# Shaping an antibody against a putative pterin-4-alpha-carbinolamine dehydratase

The target is a putative pterin-4-alpha-carbinolamine dehydratase from Actinomycetota, possibly one domain of a larger protein. The site takes in a helix near its N-terminus, the loop and strand that follow, and the end of its C-terminal helix. The binder is an antibody Fv, numbered sequentially along each chain.

Target sequence: MSTLDDDAVASALAGLAWEREGNELVKTVKLKDFAQAMRFVNAVAEAAEAANHHPDISISWNTVRLQLSTHSAGGITQKDLDLARRIDGLG

Starting antibody: VH: QVQLLESGGKLVKPGGSLRLSCAASGFPLEFHRMIWIRQAPGKGLEWISYISGKGANTIYADSLMGRFTISRDNAKNSLYLQMNSLRTEDTAVYYCARQDVEIDEESSSTLAIDHWGQGTLVTVSS VL: DIVMTQSPLSLPVTPGEPASISCRSSQSLVNSNGNNLLEWYLQKPGQSPQLLIYLASNRFSGVPDRFSGSGSGTDFTLKISRVEAEDAGVYYCMQILQFPLTFGGGTKVEIK

Predicted starting complex, target first:
């Protein structure tokens, strides 16, 4: 799996509720409370397992930060974009 | 109540510079990606720039040829568009707009433009 | 760039009659979730644009049910079942699948 060039990533961000930070896609979500944050995290975990591709997940009370990158490729790949899009579809 | 109010549009000579402001109220700007869209008199809508919620990413329409810079000051809940080397074809009403990102129980995220400002007119003429 | 083509350019309509507006994209607007990233906006005379439809077929909050969006892939339609005087204005489709964001050229709906 090869990394996507910068223009491809930038173009794809139009339809994604994620930001690019360096070689990662980042999403920060503030939920109503800790219980809602944990429900969101568990939904993300289910999507990540199904895709066999996993974000770094940080939780601070009601705030969840997700970071996606493909370590083996050293940057952002189509797997990262596909999972980011899937996570944006979680309700 | 969500509101976006642009200001700073005026008559400017070709080659001049102008800074537009967009004041946001009723929501914290830092959680929303913001865009500028323009509309030349009697013409359609043209997207011109995007900035991410934290300001880490910016993207510009190629037609701007590097002459415009979008920025935000989340502490002041404000969005800006710096316009340099203005040309007559830049004459337009400039709108700031919010792309909403919603996470709720069963809804997909939407990036629709759910709020538009009133617009501010920039006229570039000698 | 994704080119968005609207037709007709101008659409005079008698109040109470239906209206139909076409939007075609130069490539599919379906994302990996199966959603069509196509939106419809109305700009009434002297006003800024307002959102009508998102994800090709979902009405935005407060939009009357006489407005409906349909279509998939590259061909999309906005229908107004019974046009009212307040529906006059220019309708735009827009894709949000990729930057640059692009609008259709607009369809001016006029009340006869």
């Amino acid at each position: 799996m090869s990394t996507l060039d910068d223009d491809a990533v930038a173009s794809a961000l139009a339809g994604l509720a994620w930001e690019r930070e360096g070689n990662e896609l980042v999403k920060t979500v503030k939920l109503k409370d800790f219980a809602q944050a944990m429900r969101f995290v568990n939904a993300v975990a289910e999507a990540a397992e199904a895709a066999n591709h996993h974000p770094d997940i940080s939780i601070s009370w009601n705030t969840v930060r997700l970071q996606l990158s493909t370590h083996s490729a050293g940057g952002i790949t189509q797997k990262d974009l596909d999972l980011a899009r899937r996570i944006d579809g979680l309700g | 109540q969500v509101q976006l109010l642009e200001s700073g549009g005026k008559l400017v000579k070709p080659g001049g510079s102008l800074r537009l402001s967009c004041a946001a109220s009723g929501f914290p700007l830092e959680f929303h990606r913001m865009i500028w869209i323009r509309q030349a008199p009697g013409k359609g809508l043209e997207w011109i720039s995007y900035i991410s919620g934290k300001g880490a990413n910016t993207i510009y329409a190629d037609s701007l040829m590097g002459r415009f810079t979008i920025s935000r000051d989340n502490a002041k809940n404000s969005l800006y568009l710096q316009m340099n080397s203005l040309r007559t074809e830049d004459t337009a009403v400039y709108y700031c707009a919010r792309q909403d990102v919603e996470i709720d129980e069963e809804s997909s995220s939407t990036l629709a433009i759910d709020h538009w400002g009133q617009g501010t007119l920039v006229t570039v003429s000698s | 760039d994704i080119v968005m083509t609207q037709s007709p350019l101008s659409l005079p309509v008698t109040p109470g009659e239906p209206a139909s507006i076409s939007c075609r994209s130069s490539q599919s607007l379906v994302n990996s979730n199966g959603n069509n990233l196509l939106e419809w906006y109305l700009q009434k005379p002297g006003q800024s644009p307002q959102l009508l439809i998102y994800l090709a077929s979902n009405r935005f909050s407060g939009v009357p049910d006489r407005f409906s969006g349909s279509g998939s892939g590259t061909d999309f339609t906005l229908k107004i079942s019974r046009v009212e005087a307040e529906d006059a204005g220019v309708y735009y489709c827009m894709q949000i699948l990729q930057f640059p964001l692009t609008f259709g050229g607009g369809t001016k709906v006029e009340i006869k």

At the start, heavy-chain R33 hydrogen-bonds to the backbone of target L13, A14 and L16, while CDR-H2 meets target E19 and R20. CDR-H3 reaches from the target's G15–A17 loop to D88. On the light chain, CDR-L1 lies against target R85, and CDR-L3 against target S11–G15.

All structures and outcomes here come from prediction, not measurement. Each design is made from the running best and compared with it.

## 1. Heavy-chain N57->F

For this binder, heavy-chain N57->F is predicted to hinder binding severely. The asparagine, in CDR-H2, hydrogen-bonds to the backbone of target R20 and rests against that residue. With phenylalanine, no reliable complex emerges. The ring cannot make that bond and may be too bulky here. The starting antibody remains the running best.

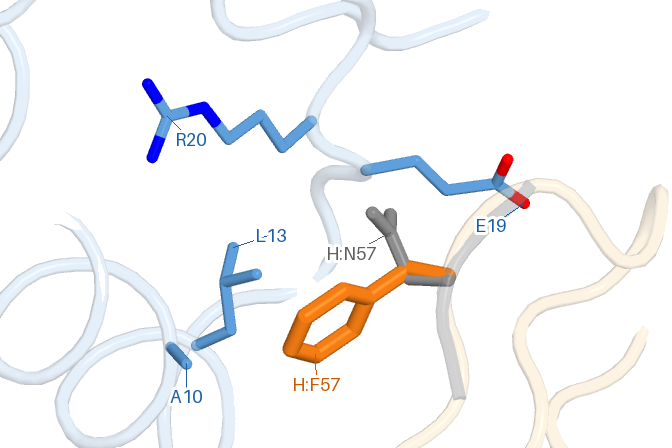
Heavy-chain N57->F, overlaid on the earlier pose near target A10, E19 and R20, with the old side chain gray, the new one orange and target residues blue. Dashes in these pictures mark polar contacts in a single prediction; the description keeps to bonds found in a majority of the models.

## 2. Heavy-chain I103->V and light-chain L37->Y

With heavy-chain I103->V and light-chain L37->Y, the binder is predicted to hold the target more firmly. Locally, little changes: the CDR-H3 valine rests on target V29 as isoleucine does, and the CDR-L1 tyrosine, like leucine, only grazes target G15.

Elsewhere, heavy-chain R33 gains a hydrogen bond to the target W18 backbone, heavy-chain S109 gains one to target K27, and heavy-chain S107 meets target L90. The loops may be seating better, though neither substitution can be credited alone. Both carry forward.

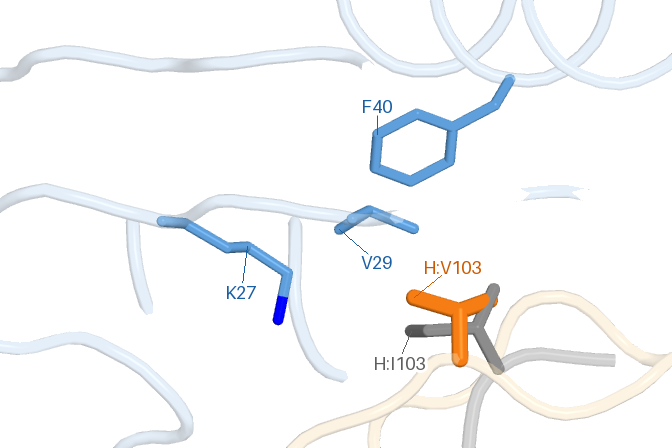
Heavy-chain I103->V beside target K27, V29 and F40.

## 3. Heavy-chain S109->G and L111->F

As a result of heavy-chain S109->G and L111->F, predicted affinity decreases sharply. In CDR-H3, S109 hydrogen-bonds to target K27 and pairs its backbone with that of target D88, while L111 lies across target G15, L16 and A17. The variant has no dependable pose. Glycine removes the hydroxyl and phenylalanine may crowd the target loop, so either could be responsible. Neither is kept.

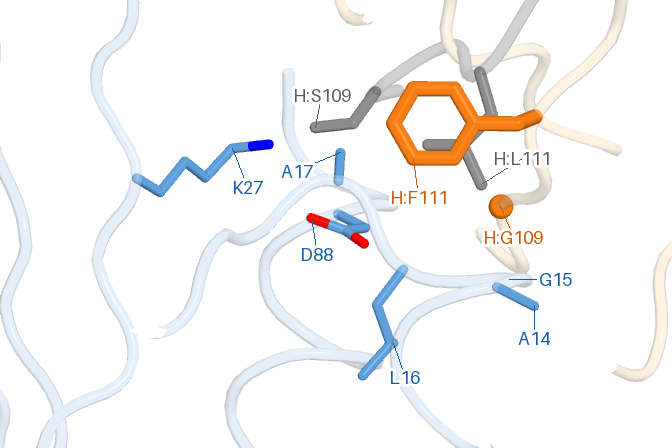
Heavy-chain S109->G and L111->F near target G15–A17, K27 and D88.

## 4. Light-chain N33->S

For this binder, light-chain N33->S is expected to hinder binding. This CDR-L1 asparagine hydrogen-bonds to the backbone of target R85 and nestles against R85 and G89, at the helix end. The serine variant cannot be placed with confidence. Serine is also polar, but is probably too short to do the same job. N33 stays.

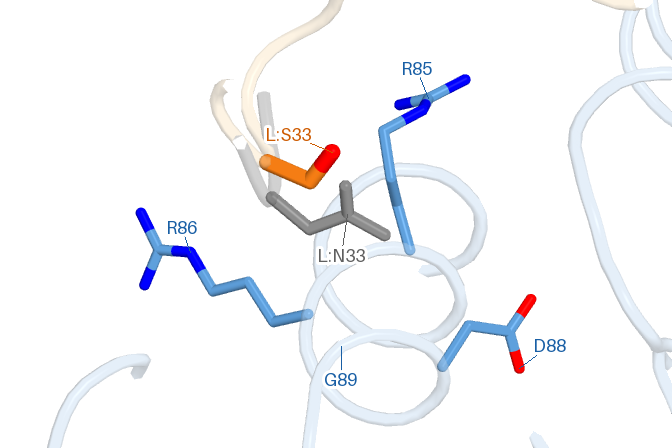
Light-chain N33->S beside target R85, D88 and G89.

## 5. Heavy-chain L111->D and light-chain I96->M

With heavy-chain L111->D and light-chain I96->M, the binder is predicted to hold the target far less firmly. The leucine covers target G15–A17, and the isoleucine, in CDR-L3, brushes target A14 and G15. No trustworthy pose remains. Burying aspartate against this uncharged loop is likely costly, although the flexible methionine may contribute too. Both are dropped.

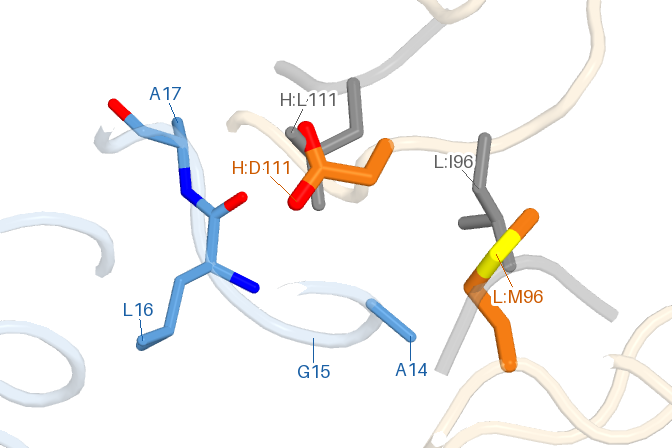
Heavy-chain L111->D and light-chain I96->M around target A14–A17.

## 6. Heavy-chain S109->D and L111->N

As a result of heavy-chain S109->D and L111->N, computed affinity decreases. The serine's bonds to target K27 and D88 and the leucine's packing on target G15–A17 give way to an uncertain pose. Aspartate might attract target K27 but would also sit near the acidic D88, and asparagine is a polar replacement for a nonpolar contact. Their effects cannot be separated, and the running best stands.

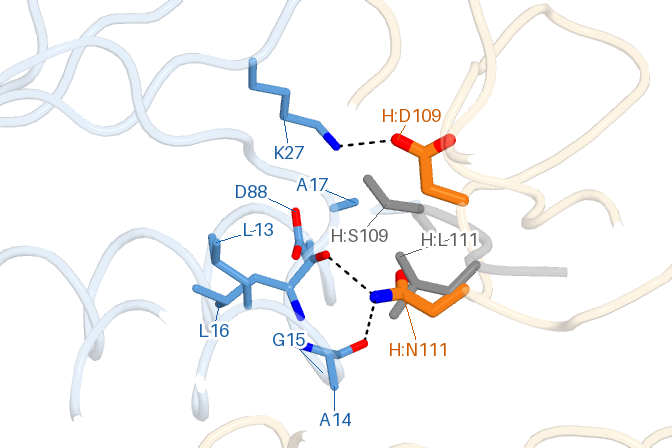
Heavy-chain S109->D and L111->N near target G15–A17, K27 and D88.

## 7. Light-chain N31->S

For this binder, light-chain N31->S is predicted to be roughly binding-neutral. The CDR-L1 asparagine leans on target R85, which serine scarcely reaches. Heavy-chain S109 loses its bond to target K27, while heavy-chain E105 meets target L31 and light-chain Y37 settles on target G15. These shifts may offset one another. The same shortening seems easier to tolerate here than at light-chain N33, which bonds to the target backbone. It is not adopted.

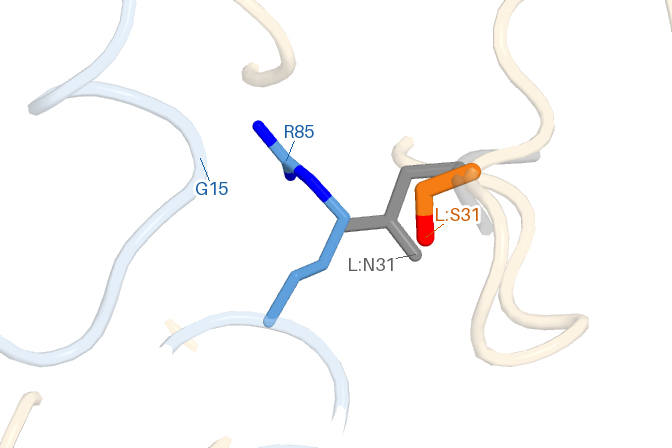
Light-chain N31->S with target G15 and R85.

## 8. Light-chain S32->T and Y37->S

With light-chain S32->T and Y37->S, the binder is expected to hold the target less firmly. Threonine turns a glancing contact with target R85 into a hydrogen bond, but serine at 37 loses the tyrosine's light touch on target G15. Heavy-chain R33 also loses its bond to target W18, and heavy-chain S107 and S108 release target L90, although CDR-H2 gains bonds to target E19. The tyrosine may support the neighboring loops, but this pair does not isolate it. Neither substitution is kept.

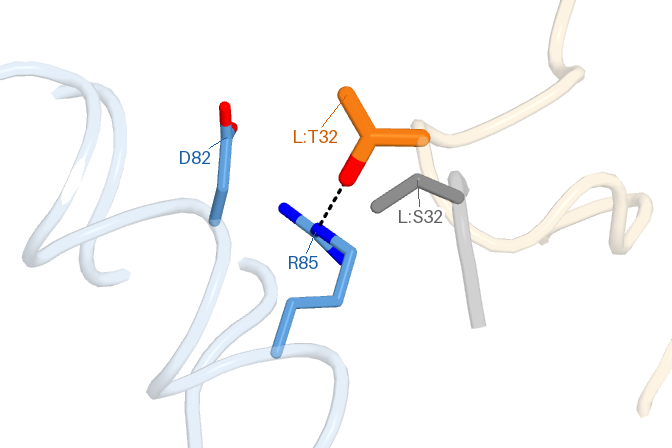
Light-chain S32->T beside target D82 and R85.

## 9. Heavy-chain S107->G

As a result of heavy-chain S107->G, predicted affinity increases greatly. The serine, near the tip of CDR-H3, rests on target L90, whereas glycine just skims target F40, I87, D88 and L90. Meanwhile heavy-chain S108 gains a hydrogen bond to the target D88 backbone, heavy-chain N57 packs against target R20, and light-chain Y37 against target G15.

Glycine needs little room and allows backbone angles other residues resist, which probably lets the loop fit better. This becomes the running best.

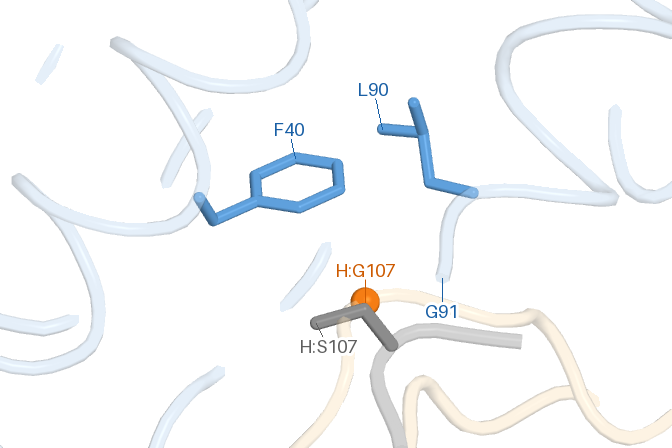
Heavy-chain S107->G near target F40, L90 and G91.

## 10. Heavy-chain S109->R and light-chain L97->I

For this binder, heavy-chain S109->R with light-chain L97->I is predicted to hinder binding badly. Arginine touches target A17 and D88 but gives up the serine's hydrogen bonds to K27 and D88, and brings a positive charge close to target K27. The light-chain isoleucine keeps the leucine's backbone bond to target G15. Repulsion and lost bonding make arginine the likelier cause, though it is not tested alone. Both are discarded.

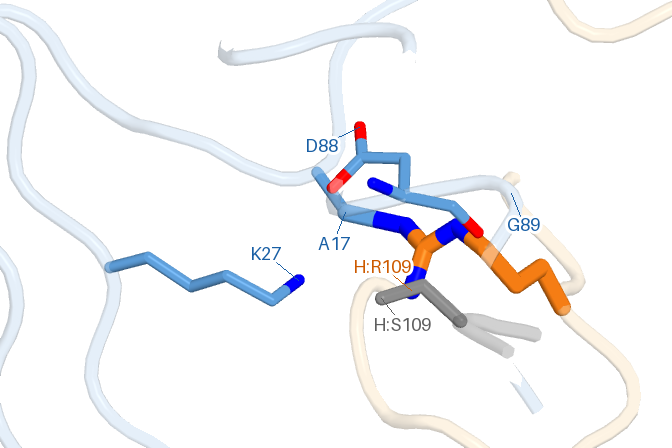
Heavy-chain S109->R among target A17, K27 and D88.

## 11. Heavy-chain V103->M

With heavy-chain V103->M, the binder is predicted to hold the target about as firmly. Methionine keeps the valine's contact with target V29 and extends to target F40. Heavy-chain R33 and T110 gain bonds to the target backbone, while heavy-chain N57 and S108 lose theirs. The position appears to accept several nonpolar side chains, with no net reward for extra reach. Valine stays.

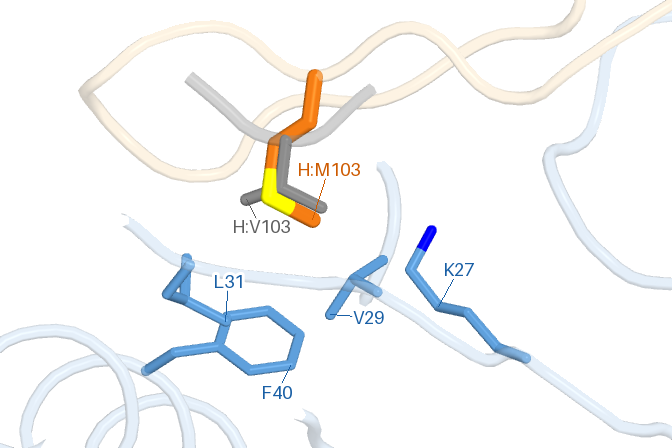
Heavy-chain V103->M beside target V29, L31 and F40.

## 12. Heavy-chain G107->W and light-chain S32->K

As a result of heavy-chain G107->W and light-chain S32->K, modelled affinity decreases steeply. Where glycine makes only faint contact, tryptophan presses on target R39, F40, A43, L90 and G91. Lysine turns the serine's slight contact with target D82 into a salt bridge. Yet heavy-chain S108 and S109 lose their bonds to the target D88 backbone. The large ring plausibly displaces CDR-H3, though lysine may share the blame. Neither carries forward.

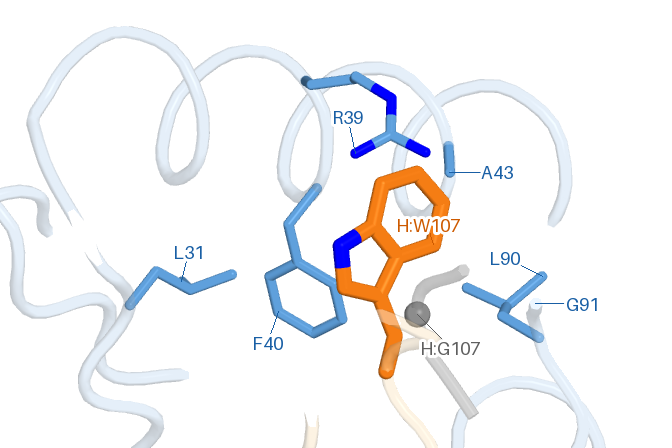
Heavy-chain G107->W against target R39, F40, A43 and L90.

## 13. Heavy-chain S52->G and light-chain F99->G

For this binder, heavy-chain S52->G with light-chain F99->G is expected to help binding. In CDR-H2, the serine's packing on target E19 fades to a graze. In CDR-L3, glycine gives up the ring's packing on target S11, L13 and A14 but keeps the backbone hydrogen bonds to S11.

Heavy-chain Y50 and R33 gain bonds to the backbone of target A10 and A14, respectively. Some contacts go, including those of heavy-chain V103 with target V29 and R33 with target L16. Less bulk may let the target helix settle more favorably, but the credit belongs to the pair, which enters the running best.

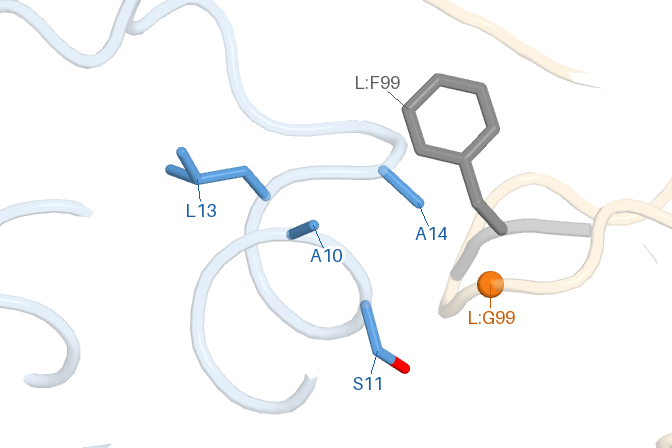
Light-chain F99->G along target A10, S11, L13 and A14.

## 14. Heavy-chain G107->L

With heavy-chain G107->L, the binder is predicted to hold the target much less firmly. Leucine replaces glycine's faint contacts with packing on target R39, F40 and L90, and heavy-chain S108 bonds to L90. However, heavy-chain S109 loses a hydrogen bond to target D88, and heavy-chain T110 and L111 lose theirs to target G15. This lone substitution supports the inference that bulk at 107 pulls the rest of the loop out of place. Glycine stays.

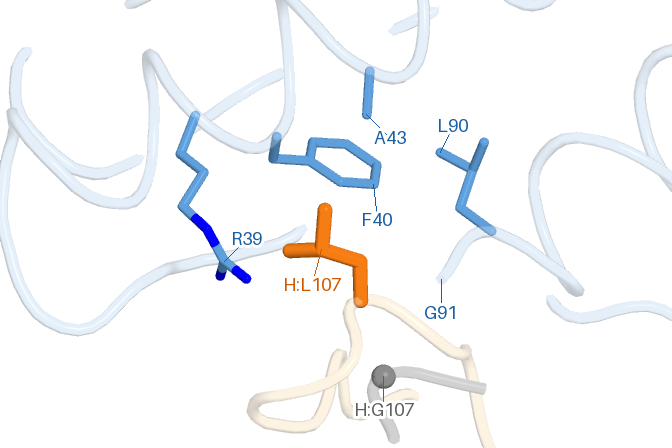
Heavy-chain G107->L against target R39, F40 and L90.

## 15. Light-chain N33->G

As a result of light-chain N33->G, expected affinity decreases greatly. The asparagine's bond to the target R85 backbone disappears, leaving glycine in marginal contact with target G89. CDR-H3 gains contacts with target L90 and G91 but loses hydrogen bonds to target D88 and G15. Together with the serine result, this suggests that the amide anchors the helix end. N33 is retained.

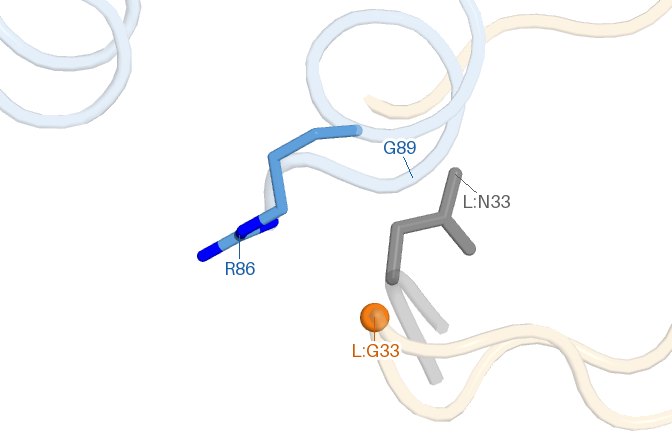
Light-chain N33->G near target R86 and G89, with the old binder overlaid on the new pose.

## 16. Heavy-chain R33->V and light-chain N33->H

For this binder, heavy-chain R33->V with light-chain N33->H is predicted to hinder binding severely. The CDR-H1 arginine hydrogen-bonds to the backbone of target L13, A14 and W18 and forms a salt bridge with target E19, none of which valine's side chain can do. Histidine may fit poorly where asparagine bonds to target R85. No credible pose is found, and either change could explain that. Both are rejected.

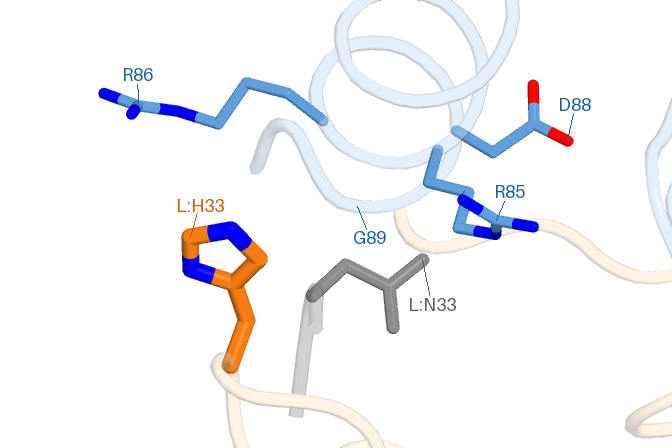
Light-chain N33->H, overlaid on the earlier pose near target R85, D88 and G89.

## The best design

Design 13 is the best overall, with a confidently modelled interface and far stronger predicted binding than the start. It carries heavy-chain S52->G, I103->V and S107->G, and light-chain L37->Y and F99->G.

Final antibody: VH: QVQLLESGGKLVKPGGSLRLSCAASGFPLEFHRMIWIRQAPGKGLEWISYIGGKGANTIYADSLMGRFTISRDNAKNSLYLQMNSLRTEDTAVYYCARQDVEVDEEGSSTLAIDHWGQGTLVTVSS VL: DIVMTQSPLSLPVTPGEPASISCRSSQSLVNSNGNNYLEWYLQKPGQSPQLLIYLASNRFSGVPDRFSGSGSGTDFTLKISRVEAEDAGVYYCMQILQGPLTFGGGTKVEIK

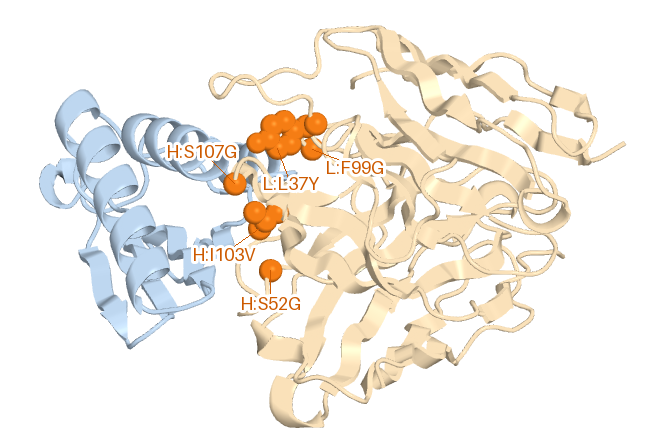
The whole final complex, with the target pale blue, the binder pale orange and side chains that differ from the start shown as orange spheres.

## What this target wants

The predictions favor a binder that hydrogen-bonds to the target's exposed backbone. Light-chain 33 needs asparagine at target R85, and heavy-chain 57 prefers asparagine to phenylalanine beside target R20. Heavy-chain R33 reaches both target backbone and E19, the small polar heavy-chain S109 links target K27 and D88, and heavy-chain L111 gives aliphatic cover to the target's G15–A17 loop. Those three are changed only in pairs, so their individual importance is inferred.

The predictions also favor room to fit: glycine at heavy-chain 107 and, as a pair, at heavy-chain 52 and light-chain 99. Heavy-chain V103 with light-chain Y37 is likewise favored, while heavy-chain 103 and light-chain 31 tolerate some variation.

They argue against bulk at heavy-chain 107, shortening light-chain N33 and, less certainly, charge at heavy-chain 109 or polarity at heavy-chain 111. New side-chain contacts seem a poor trade when they cost CDR-H3 its hydrogen bonds to target G15 and D88.